# Substitutions in an antibody Fv against Sulfolobaceae ubiquitin

The target was ubiquitin from Sulfolobaceae.

Target sequence: MVKVILRGPLSNTFGQSIFLINDDNLISVLKNFDKFGLIIDQGKVKPGYIVLVNGKDSRLLDTVTLGDSDVVEIIPINHGG

Starting Fv, numbered sequentially along each chain: VH: QVQLQESGPGLVKPSETLSLTCTVSGFSVRLYAWHWVRQAPGKGLEWLGVIYGSGTTVYNTPFTSRLTISVDTSKNQFSLKLSSVTAADTAVYYCARLTVLDDDHWGQGTLVTVSS VL: EIVLTQSPDFQSVTPKEKVTITCRASQSVDSHLHWYQQKPDQSPKLLIKHASELVSGIPSRFSGSGSGTDFTLTINSLEAEDAATYYCQQDYDMPWTFGQGTKLEIK

Computed backbone of the complex, before any changes:
Amino acid sequence: MVKVILRGPLSNTFGQSIFLINDDNLISVLKNFDKFGLIIDQGKVKPGYIVLVNGKDSRLLDTVTLGDSDVVEIIPINHGG
Amino acid sequence: QVQLQESGPGLVKPSETLSLTCTVSGFSVRLYAWHWVRQAPGKGLEWLGVIYGSGTTVYNTPFTSRLTISVDTSKNQFSLKLSSVTAADTAVYYCARLTVLDDDHWGQGTLVTVSS
Amino acid sequence: EIVLTQSPDFQSVTPKEKVTITCRASQSVDSHLHWYQQKPDQSPKLLIKHASELVSGIPSRFSGSGSGTDFTLTINSLEAEDAATYYCQQDYDMPWTFGQGTKLEIK
């Protein structure tokens, strides 16, 4: 299970701040709870978010396989705008 | 192990730019998020901002016009510049890797005095 | 901006007593509330993360509780080395903020 931590307004929008997701691909993990397309568009993270994988900026990572000890954080950096 | 060390001038004149560097050993600065926090003498902790691996920065609201945080990956350092300083900017400045996944890492802190 | 208000600002306590420090957030931070200890002339030291997770190496006399807006740091059987200033900190929403601090002194 991958642990996904949502911050700020995202926690309110999705009803909880922590999700446990059984998937090994970052985009698939995010799509698991992103029912309204707020975070993911066409297989990519939308502007205005920082996504960390075990504290590392996902934009600097190659394709990663996720597992039981991995933590994904989603940080909105442009709340209302 | 991961170690952070602040360096820079301890005395800065009013209206000038406060400039500090944090040297990181044991980790690459390029991958993680890096924070600056300060503490005025006898006062509490104040978060200044963060830089992420992609180069994205977020600054605390009072500092958005004066603060620049940057990374030099070739030297494995990140830096703080605070322009137009006044006596209110006198503080101990800490660089930090703040992560809730494992232990925090803080520098020792460096006092910067803004004085004529 | 989320304001964290600690209580008390200052407390003088006898060794072996139980000490309780509270932190109240101006809006919900869920469990994204952390506690730091800072001794004079030292960097802050993380004690409790996510409201109640004791950091490795921190004595078990420290504990945290709460969620949402009301949080408590508890020190069971206070020791002389616990004289310090304690801060709560939230990383729920930007900007990250700290409480004003609670200074503990030992009588």

All structures and all effects on binding described here were computed, not measured.

## Light D91S

Light D91, in CDR-L3, formed a salt bridge and a backbone hydrogen bond with target R7. Serine reduced predicted binding, so the starting design remained the parent. S91 kept the backbone bond but offered a neutral hydrogen bond in place of the salt bridge, suggesting that the charge mattered.

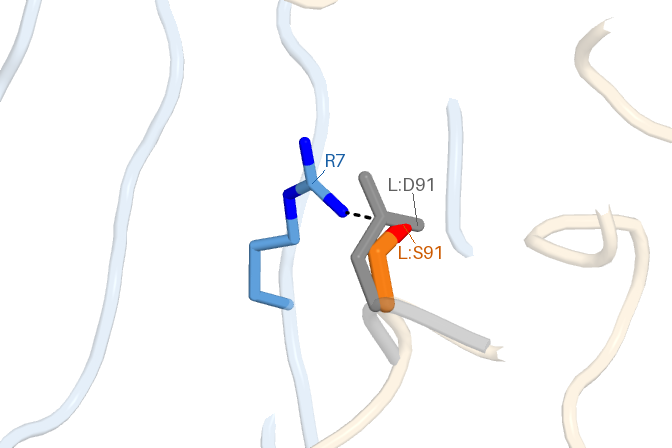
Light D91S beside target R7, with the old side chain gray, the new one orange and the target blue. In every panel, a dashed line is a polar contact in that particular model; some don't hold up in repeat predictions, and the text doesn't count them.

## Heavy V100Y

Heavy V100, in CDR-H3, only grazed target R7 and E73. Computed binding went up with tyrosine, and this mutant became the parent. Y100 made no persistent contact with the target, leaving the gain unexplained.

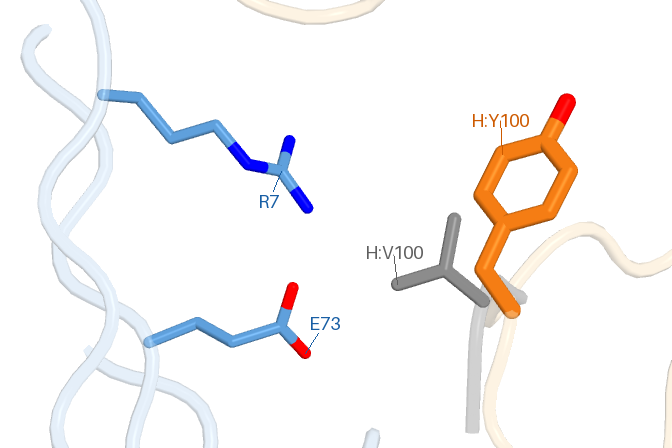
Heavy V100Y with target R7 and E73.

## Heavy Y52F

Heavy Y52, in CDR-H2, lay against target I50, L52 and I75. Removing its hydroxyl left predicted binding essentially unchanged, and the parent was kept. F52 covered the same hydrophobic strand residues, so the ring probably supplied the useful contact.

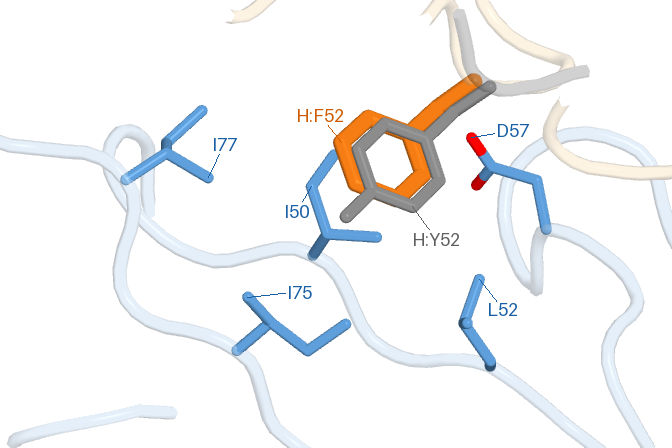
Heavy Y52F with target I50, L52 and I75.

## Heavy R30I, heavy Y32N and light D30V

In CDR-H1, heavy R30 brushed target L60 and heavy Y32 rested on target G55 and K56. Light D30, in CDR-L1, hydrogen-bonded to target S11. Substituting all three greatly reduced predicted binding, and the mutant was dropped. None of the new residues held a stable contact, the Fv shifted, and heavy L31 lost its packing with target L60. Loss of the aromatic ring may have contributed, but was not tested alone.

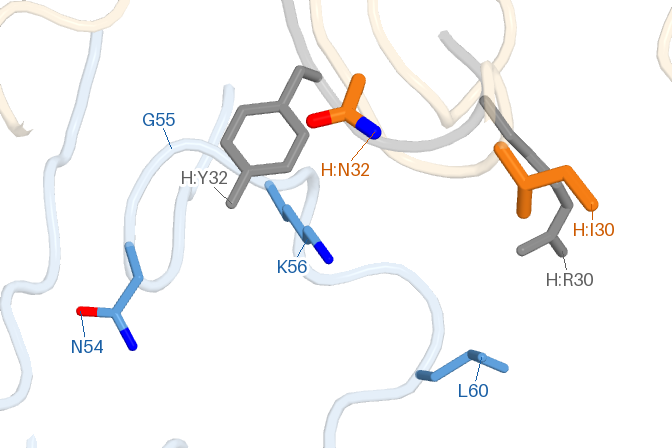
Heavy Y32N and R30I with target G55, K56 and L60.

## Heavy L31H, heavy G53M and light D91W

Heavy L31, in CDR-H1, contacted target K56, L60 and L61 and shared a backbone hydrogen bond with target D57. Heavy G53, in CDR-H2, sat at the edge of target D57 and L60, while light D91 paired with target R7. Computed binding went down sharply, and the parent stood. The mutant could not be placed reliably on the target. Crowding at heavy 53 and removal of the salt bridge were plausible but unseparated causes.

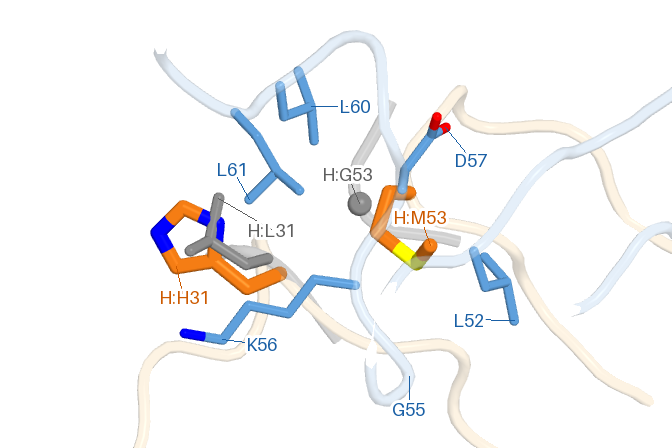
Heavy L31H and G53M with target K56, D57, L60 and L61.

## Heavy V58H, light D30S and light H32N

Heavy V58, in CDR-H2, leaned on target I77. In CDR-L1, light D30 bonded to target S11, and light H32 lay against target R7 while hydrogen-bonding to the target L6 backbone. The combination was predicted to weaken binding severely and was discarded. S30 found a hydrogen bond to target S17, but H58 disengaged and N32 made only glancing contact. One new bond apparently could not offset losses on both chains.

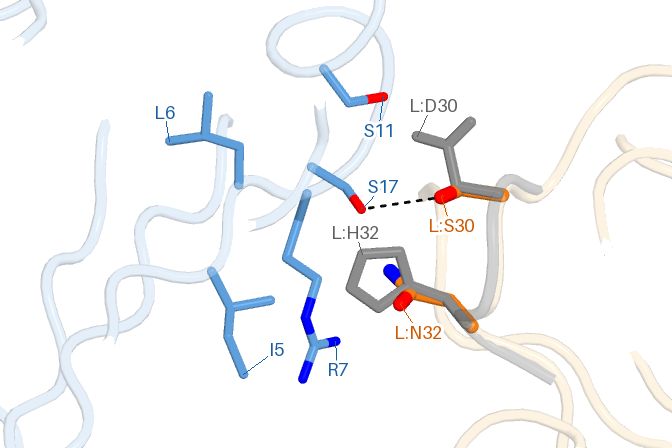
Light H32N and D30S with target L6, R7, S11 and S17.

## Light D93T

Light D93, in CDR-L3, rested against target G8. Predicted binding was about the same with threonine, which was not adopted. T93 hardly reached G8, implying that this contact contributed little.

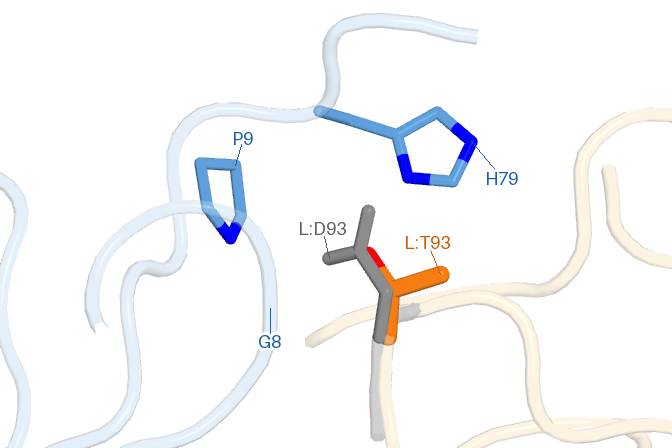
Light D93T with target G8, P9 and H79.

## Heavy Y32W, heavy L101I and light Y92V

Heavy Y32 covered target G55 and K56, and heavy L101, in CDR-H3, met target N54 and V71. Light Y92, in CDR-L3, held target G8 through packing and hydrogen bonds to its backbone. Computed binding fell far below that of the parent, which was retained. W32 preserved its contacts, but I101 lost V71 and V92 no longer bonded to G8. The β-branched side chains may have fitted poorly, although neither was isolated.

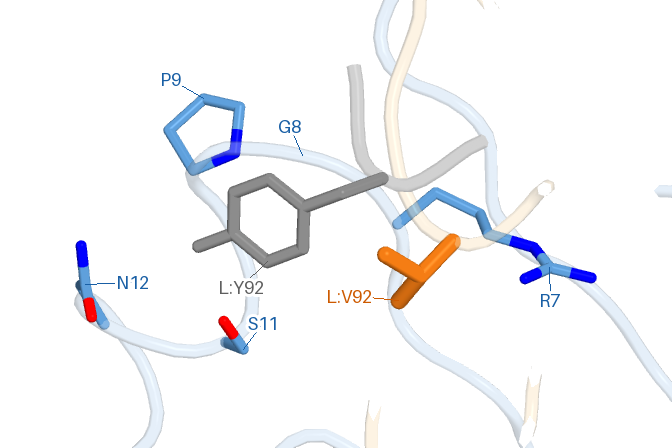
Light Y92V with target R7, G8 and S11.

## Heavy A33S, heavy Y52F and light W96Y

Heavy A33, in CDR-H1, skimmed target G55, and light W96, in CDR-L3, skimmed target R7. Heavy Y52 occupied the hydrophobic patch of target I50, L52 and I75. Predicted binding improved, and all three substitutions were carried forward.

Y96 gained a hydrogen bond to R7, although light H32 stopped packing against that arginine. S33 remained peripheral, and F52 retained I50 and I75. Since Y52F alone had been neutral, the gain probably involved one or both of the other substitutions.

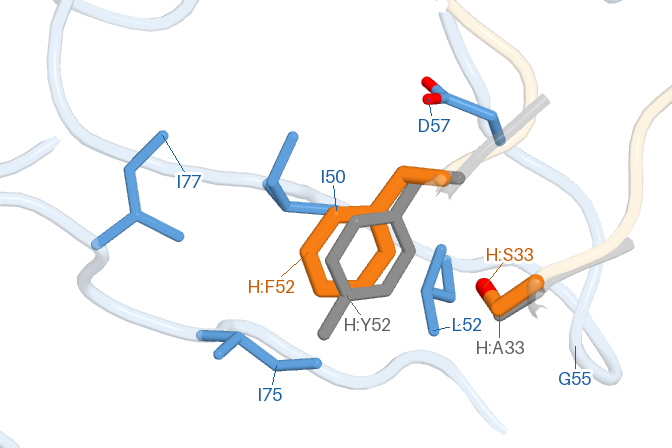
Heavy Y52F and A33S with target I50, L52, G55 and I75.

## Heavy L31Y, heavy S33I and light Y92F

Heavy L31 sat against target K56, L60 and L61, and heavy S33 lightly touched target L52 and G55. Light Y92 hydrogen-bonded to target G8 and S11. Computed binding went down, and the mutant was set aside. Y31 kept the leucine's contacts, I33 packed against L52, and light H32 regained target R7. F92 lost its side-chain hydrogen bonds but kept the backbone one. The contacts did not single out a cause, and added packing was evidently no guarantee of improvement.

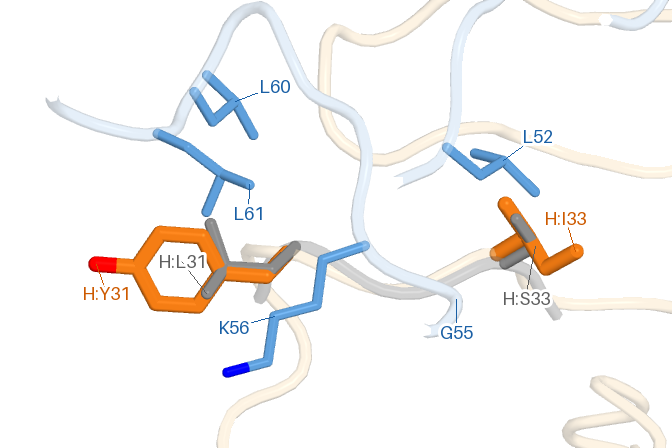
Heavy L31Y and S33I with target L52, K56, L60 and L61.

## Heavy T56I

Heavy T56, in CDR-H2, touched target I50 and hydrogen-bonded to target R59. Isoleucine left computed binding roughly level, so threonine stayed. I56 reached target I77 as well as I50, but both this position and heavy S54 lost their bonds to R59. The hydrophobic gain and polar loss may have cancelled.

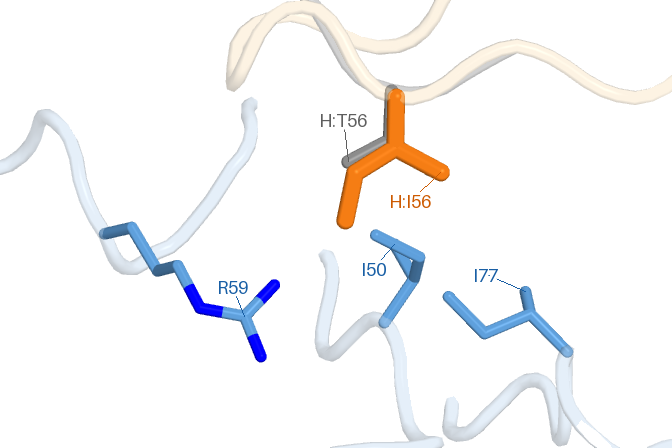
Heavy T56I with target I50, R59 and I77.

## Light Y92L

Light Y92 lay against target G8 and hydrogen-bonded to both G8 and S11. Leucine was predicted to strengthen binding and entered the parent. L92 kept only the backbone bond to G8, and light Y96 lost its bond to target R7. However, heavy F52 gained packing with target L52, light H32 met target I5, and light D30 bonded to the target S17 backbone. A smaller side chain that preserved the G8 bond, as the valine mutant had not, may have let the surrounding loops settle better.

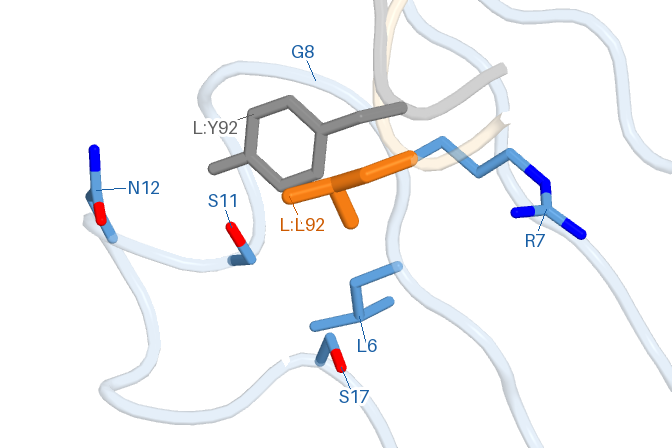
Light Y92L with target R7, G8, S11 and S17.

## Heavy L31K, F52I and T56W

Heavy L31 contacted target K56, L60 and L61, heavy F52 spanned target I50, L52 and I75, and heavy T56 adjoined target I50. Predicted binding was reduced, leaving the parent in place. K31 preserved its contacts and W56 added target I77, but I52 reached only I50. Poorer coverage of the hydrophobic patch was a likely contributor, though it was not isolated.

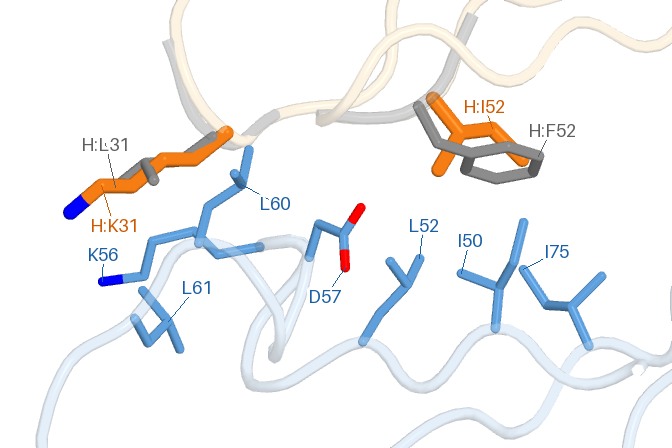
Heavy L31K and F52I with target I50, L52, K56, L60 and I75.

## Heavy L31Y, F52R and G53R

Heavy L31 and G53 flanked target D57 and L60, while heavy F52 covered the hydrophobic patch. With these substitutions, computed binding went down steeply, and none was kept. The mutant had no dependable modelled orientation, so its contacts could not be read. The arginines may have brought charge onto a nonpolar surface and bulk into a tight space.

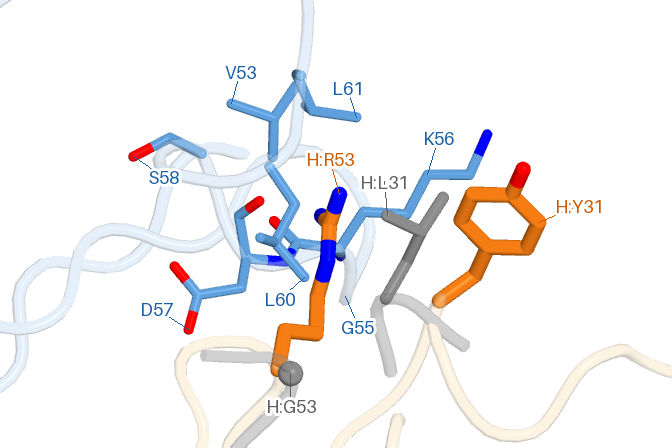
Heavy G53R and L31Y, overlaid on the parent's pose, with target K56, D57, L60 and L61.

## Light M94D

Light M94, in CDR-L3, made marginal contact with target I75 and I77. Aspartate was predicted to weaken binding and was not retained. D94 only grazed target P76, although light D30 and D91 gained packing with target S17 and R7, respectively. A carboxylate near hydrophobic residues may have paid a desolvation cost without finding a partner.

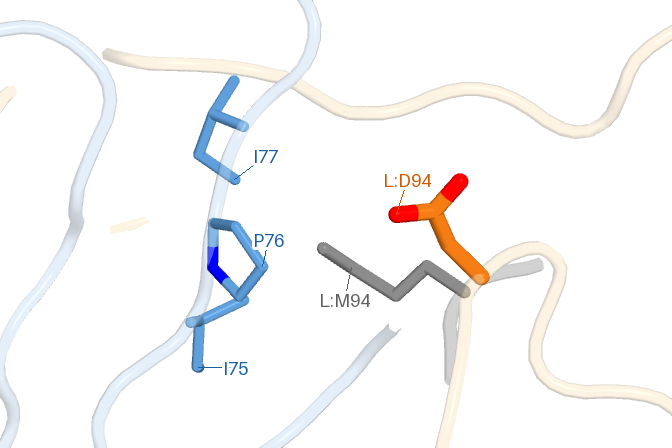
Light M94D with target I75, P76 and I77.

## Light D30R

Light D30 hydrogen-bonded to the backbone and side chain of target S17. Reversing its charge left predicted binding largely unchanged, and the parent was kept. R30 bonded to the target S11 backbone and lay along target S11, Q16 and S17, while light H32 exchanged packing with target I5 for S17. This polar edge appeared to accept either charge.

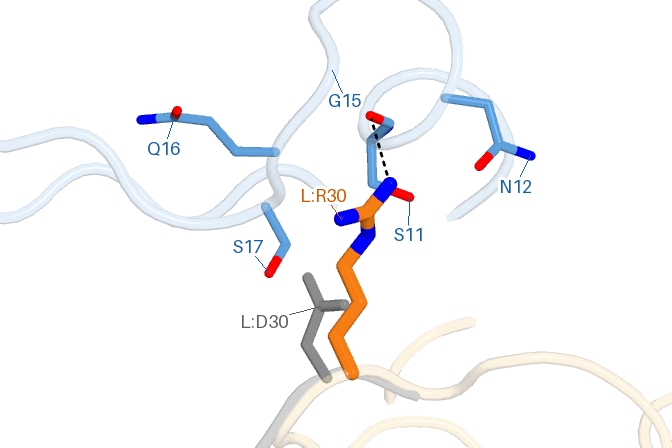
Light D30R with target S11, Q16 and S17.

## Heavy G53E

Heavy G53 was just within reach of target D57 and L60. Glutamate greatly reduced predicted binding and was rejected. E53 pressed against target K56, D57 and L60 and bonded to the D57 backbone, but brought the two carboxylates close together. Heavy L31 lost its backbone bond to D57 and its packing with K56 and L60. Repulsion and crowding probably both contributed, and crowding would also fit the mutants carrying methionine or arginine here.

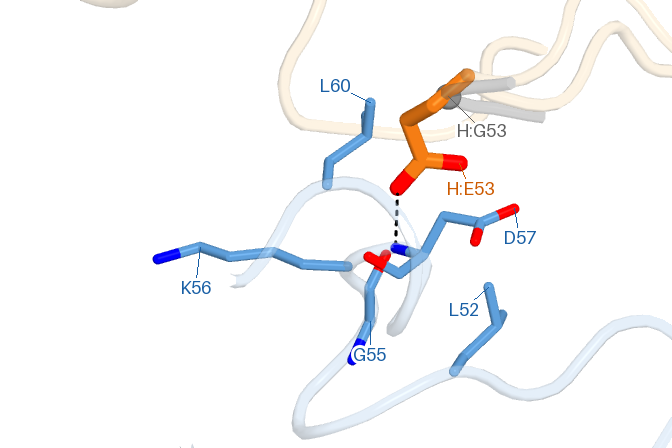
Heavy G53E with target K56, D57 and L60.

## Final design and target preferences

The best design carried heavy A33S, Y52F and V100Y with light Y92L and W96Y. Its predicted binding was greatly improved over the start, and its interface was modelled with confidence.

Final Fv: VH: QVQLQESGPGLVKPSETLSLTCTVSGFSVRLYSWHWVRQAPGKGLEWLGVIFGSGTTVYNTPFTSRLTISVDTSKNQFSLKLSSVTAADTAVYYCARLTYLDDDHWGQGTLVTVSS VL: EIVLTQSPDFQSVTPKEKVTITCRASQSVDSHLHWYQQKPDQSPKLLIKHASELVSGIPSRFSGSGSGTDFTLTINSLEAEDAATYYCQQDLDMPYTFGQGTKLEIK

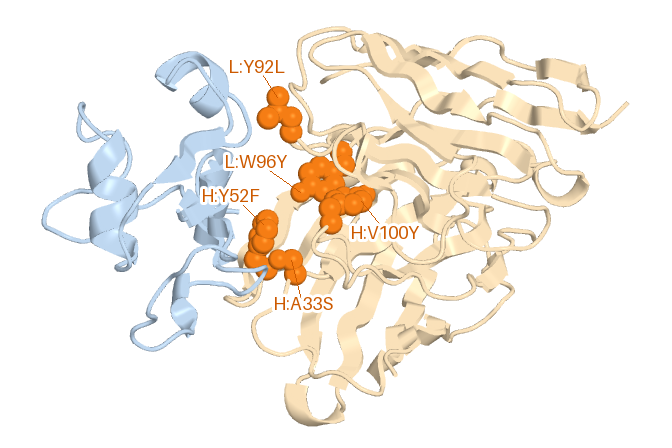
The final complex, with the target pale blue, the binder pale orange and the side chains that differ from the start as orange spheres.

On the heavy chain, the predictions favored an aromatic ring at 52 over target I50, L52 and I75, and glycine at 53. That glycine appeared to leave room for heavy L31 and S54 to hydrogen-bond with target D57. Heavy Y32 against target G55 and K56, and heavy L101 against target N54 and V71, also carried the interface, though neither was changed alone.

On the light chain, they favored an acidic residue at 91 for target R7, and leucine at 92 with its backbone bond to target G8 intact. Light 30, light 93 and heavy 56 each tolerated a different side chain. The predictions argued against bulk or negative charge at heavy 53, aspartate at light 94, loss of the R7 salt bridge, and combinations that removed the ring at heavy 32 or 52.